# Residue replacements in a minibinder against a stress responsive A/B barrel domain

The target was a bacterial stress responsive A/B barrel domain.

Target sequence: MIRHIVFWSFKENANGLTKPEILAKVKHDLEALVGVVPGLLKAEVGIGFNEKGFDACLYSEFSSKEALNGYQVHPEHAKVRDFITEVRTERAVCDYEV

Starting minibinder sequence: SSNIYYNFLKELAKNEDFDYHFDPLIEFVAENREEIEEDLKKGDEEGKRAREFIRWAESWARAYYKRYKDEEKTKKLVELILDVLEGAAR

Computed backbone of the complex, before any changes:
């Protein structure tokens, strides 16, 4: 099983949205991919409460490395990724196998 | 490598441009049709990988159509997937 962990921080305002609205959209859109992208077993976006930390964290689980690579190229994920790229200020990622 | 699905998807994932992804996906399925058909008949990890890949390809085709409304390309991919599934059922 593969875990894909991503941290972001976001602009205060972008694309007509405030940061709280950006956070809600990112959470909704990523979590909605479960059942849409095969091999994506779990997706949980946590909203950070520590002002010195990242604004959000994705915790996700995949059935295989193949499924993770398929997710990266899936059109539904790419739509969310393109939005995040426009509005993020920072990103960090760790992928590991269990 | 015995895992053709991993090797393909890893290479595909190096390019984020979706216009780039359609032709390689068609080509992979067509060139590897017989191996995918045989894998789909297996009850082990090879069979699991093949079925997961086919589910992914179906989902990819649906999402591609939803985004681009390209009936011709979508039909081409879907028909190829159906041909593989029919071959595996024999």
């Amino acid at each position: 099983m593969i875990r894909h962990i991503v941290f972001w921080s976001f602009k205060e305002n972008a694309n007509g949205l405030t940061k709280p609205e950006i956070l809600a959209k990112v959470k909704h859109d990523l979590e909605a991919l479960v059942g849409v992208v095969p091999g994506l077993l779990k997706a949980e976006v946590g909203i950070g409460f520590n002002e010195k930390g990242f604004d959000a964290c994705l915790y996700s689980e995949f059935s295989s490395k193949e499924a993770l690579n398929g997710y990266q190229v899936h059109p539904e994920h790419a739509k969310v990724r393109d939005f995040i790229t426009e509005v993020r200020t920072e990103r960090a990622v760790c992928d590991y196998e269990v | 490598s015995s895992n053709i699905y991993y090797n393909f998807l890893k290479e595909l994932a190096k390019n984020e441009d979706f216009d780039y992804h359609f032709d390689p996906l068609i080509e992979f399925v067509a060139e590897n049709r017989e191996e995918i058909e045989e894998d789909l008949k297996k009850g082990d990890e090879e069979g699991k990988r093949a079925r997961e890949f086919i589910r992914w390809a179906e989902s990819w085709a649906r999402a591609y159509y939803k985004r681009y409304k390209d009936e011709e390309k979508t039909k081409k991919l879907v028909e190829l997937i159906l041909d593989v599934l029919e071959g595996a059922a024999r």

All structures and outcomes described here were computed rather than measured, and may not reflect real binding.

## The binder's third helix and its neighbours

In step 1, the W56F/W60Y variant was predicted to bind more weakly than the starting design, which remained the working design. Both tryptophans, in binder helix 3, had hydrogen bonded to the target backbone, Trp56 at Gly70 and Trp60 at Val73. The new rings still rested on target Gly70, Val73 and Pro75, but both bonds disappeared. Losing the indole NH donors may explain the decline, although neither replacement was isolated.

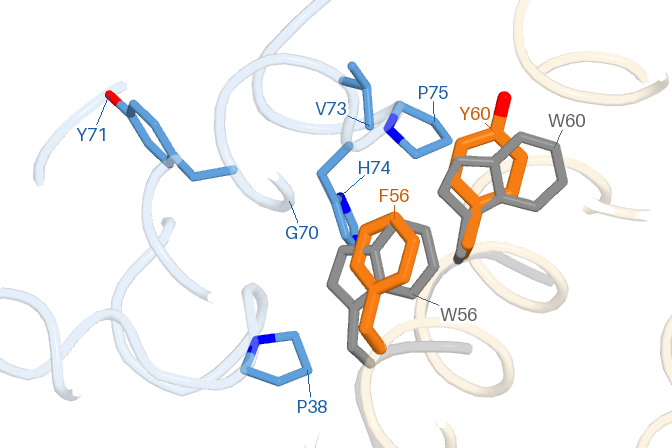
W56F/W60Y near target Gly70, Val73 and Pro75, with old side chains gray, new ones orange and target residues blue. In every panel, a dashed line is a polar contact in that particular model; a bond that most other predictions lack is treated as absent in the text.

For R67Y, in step 2, the predicted call was far worse. Binder Arg67, further along helix 3, had formed a salt bridge with target Asp82, which a neutral tyrosine cannot reproduce. The variant could not be placed reliably on the target, so this explanation rested on the old contact alone.

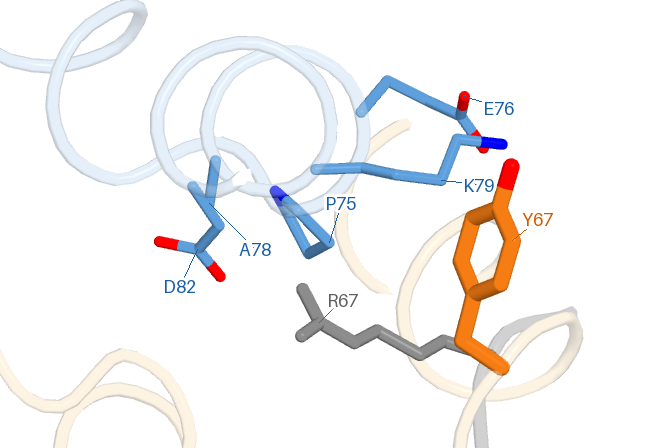
R67Y laid onto the earlier pose, near target Lys79 and Asp82.

Next to the working design, the W56R/S59G variant of step 3 was expected to bind far worse. Binder Ser59 had hydrogen bonded to target His74 and the backbone of Val36. Glycine removed that hydroxyl and tends to destabilize helices, while arginine put a flexible, charged chain in place of the binder's Trp56 ring. No dependable complex emerged, and either replacement could have been responsible.

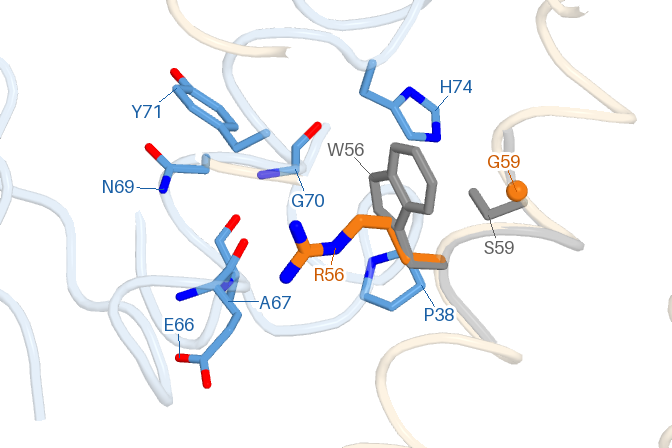
W56R/S59G laid onto the earlier pose, near target Pro38, Gly70 and His74.

In step 4, A13M/R67Q was predicted to make a much looser binder. Ala13, in binder helix 1, had sat against target Asn69, where methionine may have been too long. Glutamine at binder position 67 lacked the charge to pair with target Asp82. The binding arrangement was uncertain, and the two effects could not be separated.

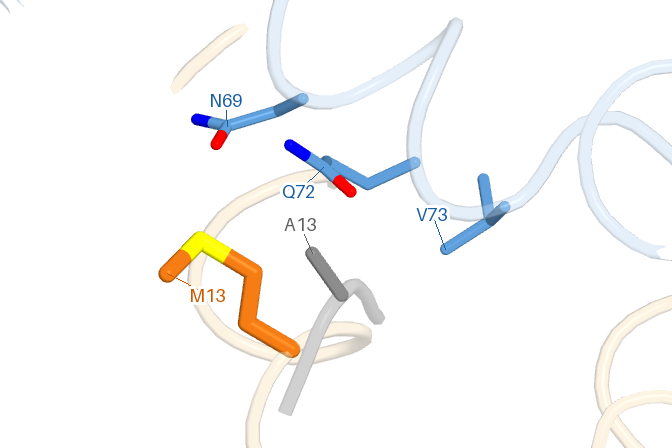
A13M laid onto the earlier pose, near target Asn69, Gln72 and Val73.

## The first helix and the following loop

The Y6F/L9M variant of step 5 was expected to show much weaker binding than the working design. Binder Phe6 kept the tyrosine's contacts with target Lys65 and Glu66, while Met9 met target Asn69 and Gly70 instead of Glu66 and Gly70. Further away, binder Ser59 lost its hydrogen bond to target Val36, and binder Lys66 its salt bridge to target Glu76. Modest changes in helix 1 thus appeared to disturb the seating of helix 3.

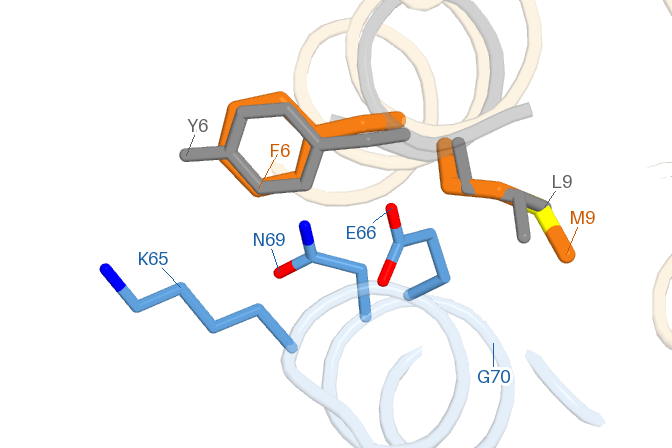
Y6F/L9M beside target Lys65, Glu66, Asn69 and Gly70.

Step 6, E16A, drew a prediction of worse binding. Glu16, in the binder loop after helix 1, had lain against target Arg81. The alanine formed a backbone hydrogen bond to that arginine instead, and binder Leu9 gained contact with target Asn69. These gains presumably did not offset removing a long, negative side chain from beside a positive one.

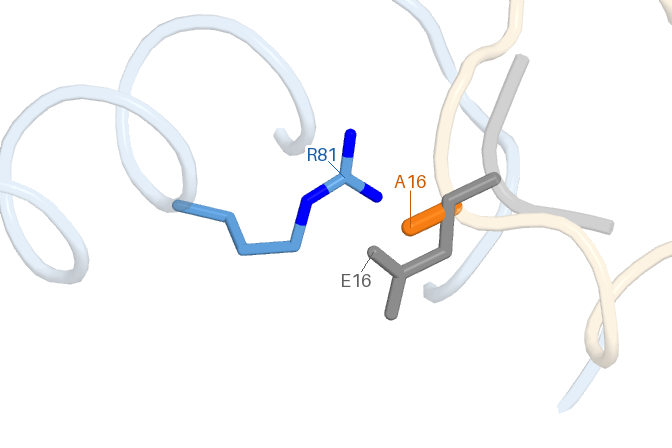
E16A beside target Arg81.

Compared with the working design, the A13T variant of step 7 bound better in the prediction. Binder Thr13 retained the alanine's contact with target Asn69 and also reached Val73. Its short, branched side chain probably filled a little more space beside this hydrophobic residue. A13T was carried into the working design.

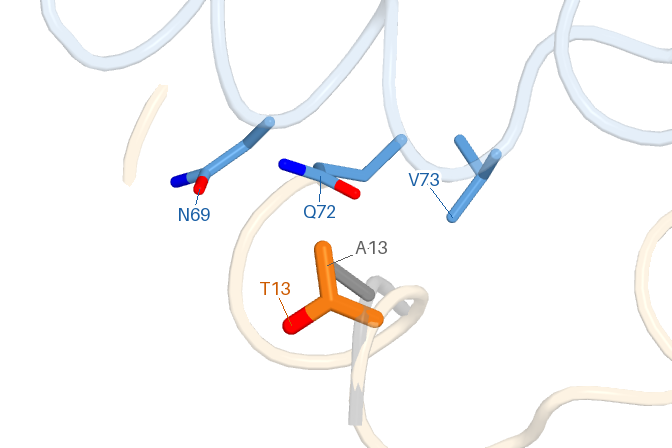
A13T beside target Asn69, Gln72 and Val73.

## Flanking positions on the second and third helices

Applied to this new background in step 8, R67Y again made a much looser binder in the model, with no trustworthy placement. Here binder Arg67 had only grazed target Pro75, Ala78, Lys79 and Asp82. Such light contacts did not explain so large a loss, suggesting that a salt bridge was not the whole reason arginine was preferred.

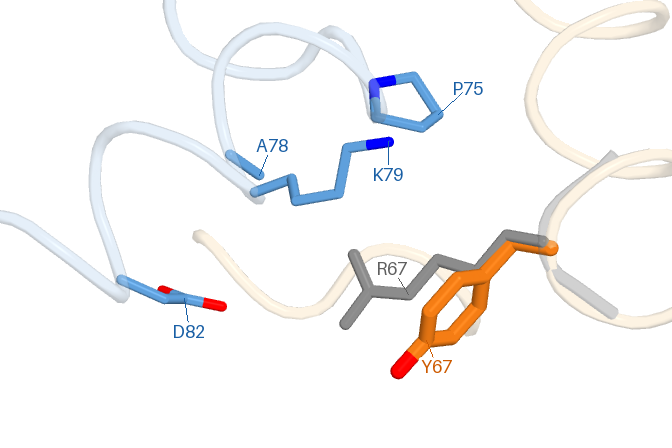
R67Y laid onto the earlier pose, near target Pro75, Ala78, Lys79 and Asp82.

In step 9, the F18E/R55V variant was predicted to bind more strongly than the working design. In binder helix 2, Phe18 had touched target Val73, His74, Pro75 and Ala78, whereas Glu18 met only Pro75. In helix 3, Val55 kept the arginine's contact with target Pro38. Binder Glu16 gained a backbone hydrogen bond to target Arg81, while binder Leu9 left target Gly70 and binder Glu52 lost its hydrogen bonds to target Ser63 and Ser64.

Compact, nonpolar valine may suit the proline ring, and glutamate may benefit from the nearby target Arg81. However, the contacts did not clearly explain the gain, and neither replacement could be credited alone. Both joined A13T in the working design.

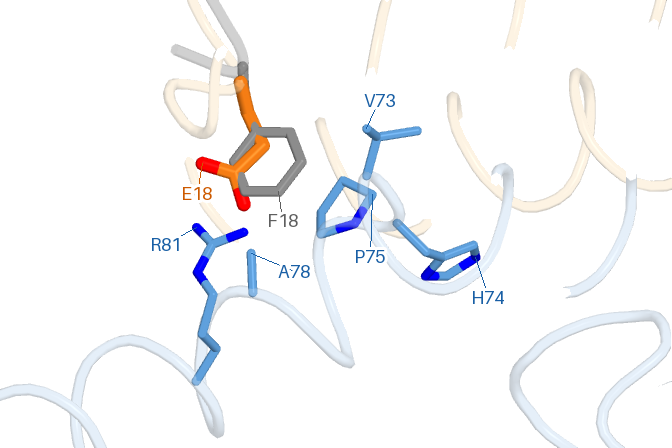
F18E beside target Val73, Pro75, Ala78 and Arg81.

For V55W, in step 10, the computed call was worse, and valine stayed. The tryptophan also lay against target Pro38, while binder Leu9 picked up target Asn69 and Gly70 and binder Glu52 regained its bond to target Ser63. The bulky ring may have shifted the binder unfavorably despite these added contacts.

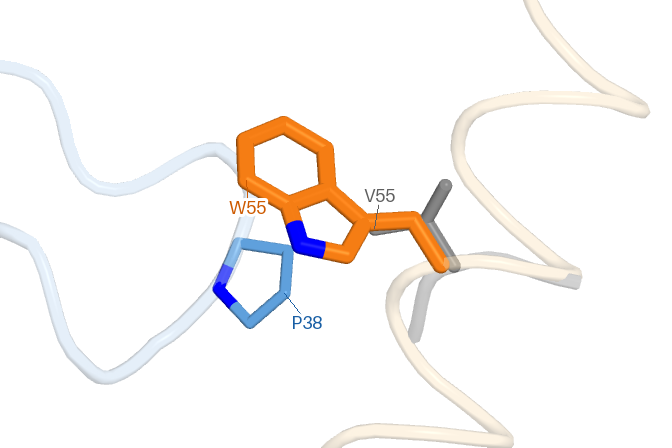
V55W beside target Pro38.

Set against the updated working design in step 11, the R67Y variant was once more expected to bind far worse. Binder Arg67 had leaned on target Lys79 and paired with Asp82, and the variant had no well-defined binding position. A flexible, positive side chain seemed to suit this site better than a rigid aromatic one across backgrounds.

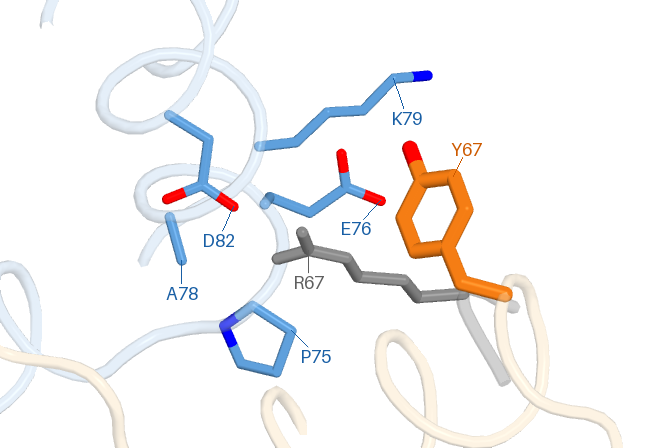
R67Y laid onto the earlier pose, near target Glu76, Lys79 and Asp82.

In step 12, W60Y/R67Y was predicted to loosen binding greatly. It removed both the group through which binder Trp60 bonded to target Val73 and the charge that paired with target Asp82, and no reliable complex was obtained. Since R67Y alone had already caused a large loss, this revealed little about W60Y.

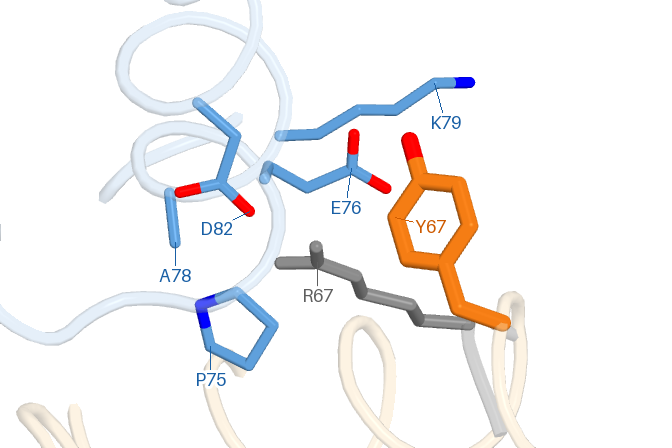
R67Y from the double variant laid onto the earlier pose, near target Pro75, Lys79 and Asp82.

## The surface facing target Lys65 to Glu76

The W60L/A63M variant of step 13 was expected to show much weaker binding than the working design. Binder Leu60 still touched target Pro75 but could not hydrogen bond to Val73, while binder Met63 spread beyond Pro75 to target His74 and Glu76. Binder Glu52 and Tyr64 gained contacts with target Ser64 and Pro75, respectively, but binder Glu16 parted from target Arg81 and binder Lys66 from target Glu76. Redistributing bulk around the proline may have pulled these charged pairs apart.

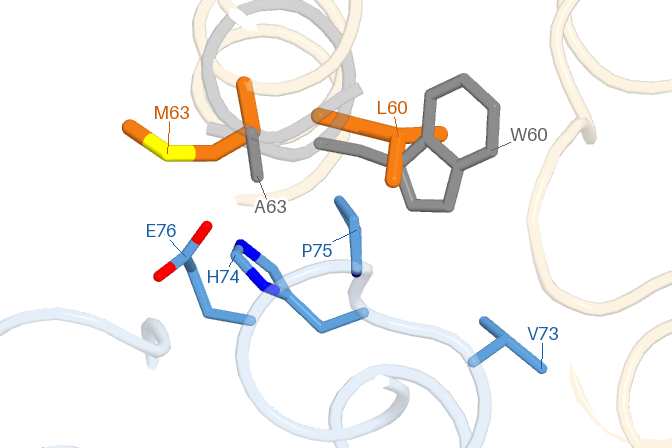
W60L/A63M beside target Val73, His74, Pro75 and Glu76.

Step 14, Y6T, drew a prediction of far worse binding. Binder Tyr6 had rested along target Lys65 and Glu66, whereas threonine only brushed Glu66, and binder Asn3 lost its hydrogen bond to that glutamate. Threonine was probably too short to cover the surface offered by these long target side chains.

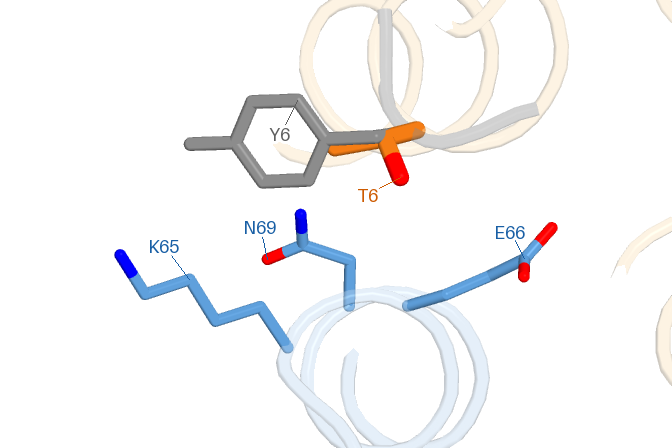
Y6T beside target Lys65, Glu66 and Asn69.

Next to the working design, the T13A/W60Y variant of step 15 was modelled as binding about equally well, and it was not adopted. Binder Ala13 lost contact with target Val73, and binder Tyr60 stayed on target Pro75 without the backbone bond to Val73. The contacts did not explain why these losses were tolerated. The result suggested that the bond from binder Trp60 was dispensable here, and hinted that W56F mattered more in step 1, although the backgrounds differed.

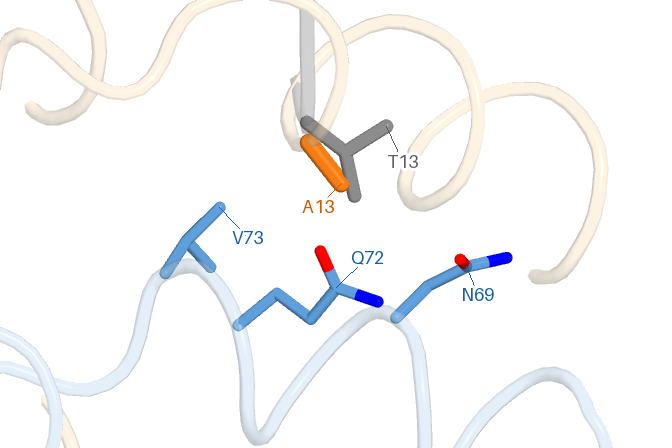
T13A beside target Asn69, Gln72 and Val73.

In step 16, R49K/W56N gave a much looser predicted binder that could not be positioned with confidence. Arg49, in binder helix 3, had been only marginally in contact with target Glu66, whereas binder Trp56 had covered target Gly70 and Val73 and bonded to the Gly70 backbone. Losing the large ring seemed the likelier cause, though it was not tested alone.

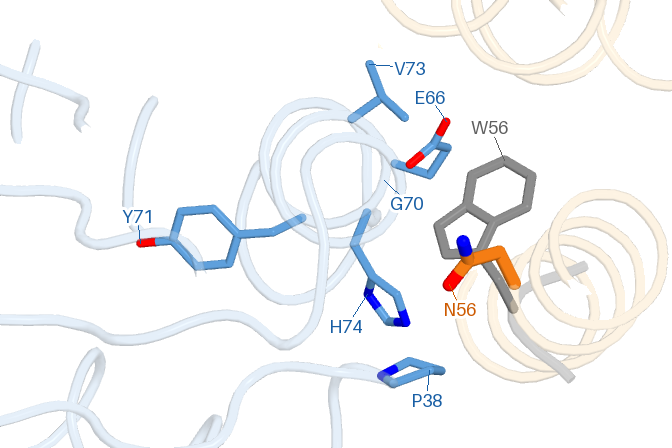
W56N laid onto the earlier pose, near target Gly70, Tyr71 and Val73.

The L9F variant of step 17 was predicted to bind far more weakly than the working design. Binder Leu9 had touched only target Glu66, while phenylalanine also reached Asn69 and Gly70. The wider contact did not itself explain the loss, but a rigid ring may have crowded the target helix.

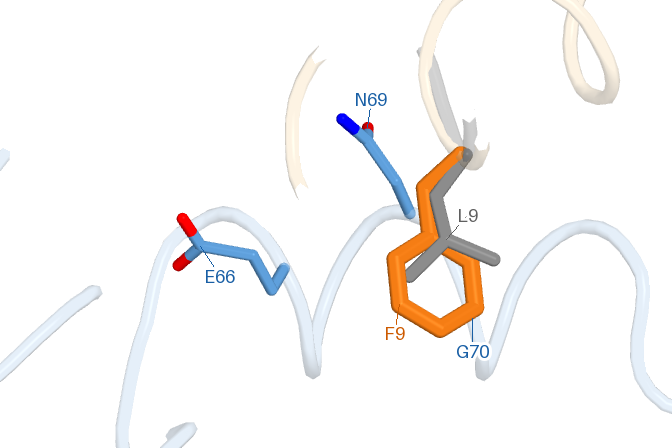
L9F beside target Glu66, Asn69 and Gly70.

## The complete interface

The best design was that of step 9, carrying A13T/F18E/R55V. It was predicted to bind far better than the start, with a confidently modelled interface.

Final sequence: SSNIYYNFLKELTKNEDEDYHFDPLIEFVAENREEIEEDLKKGDEEGKRAREFIVWAESWARAYYKRYKDEEKTKKLVELILDVLEGAAR

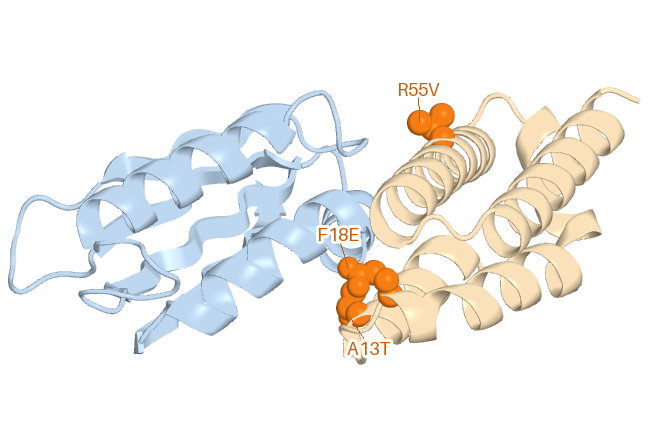
The whole final complex, with the target pale blue, the binder pale orange and the A13T/F18E/R55V side chains as orange spheres.

The predictions favored a binder covering target Lys65 to Asp82 and the loop around Pro38. Single replacements most strongly supported arginine at binder position 67, near target Asp82, and tyrosine at 6 and leucine at 9, both against target Glu66. They also favored threonine at binder position 13 beside target Val73, glutamate at 16 beside target Arg81, and valine over tryptophan at 55. Binder Glu18 was favored only as tested, together with Val55.

Combined replacements suggested, less directly, keeping the binder's large, hydrogen-bonding Trp56, the hydroxyl of Ser59, an aromatic ring at 60 and a small residue at 63. The predictions argued against tyrosine at binder position 67, extra bulk at 9, short side chains at 6 or 16, and changes that separated binder Lys66 from target Glu76. Side chains that fitted their sites appeared to matter more than additional contacts.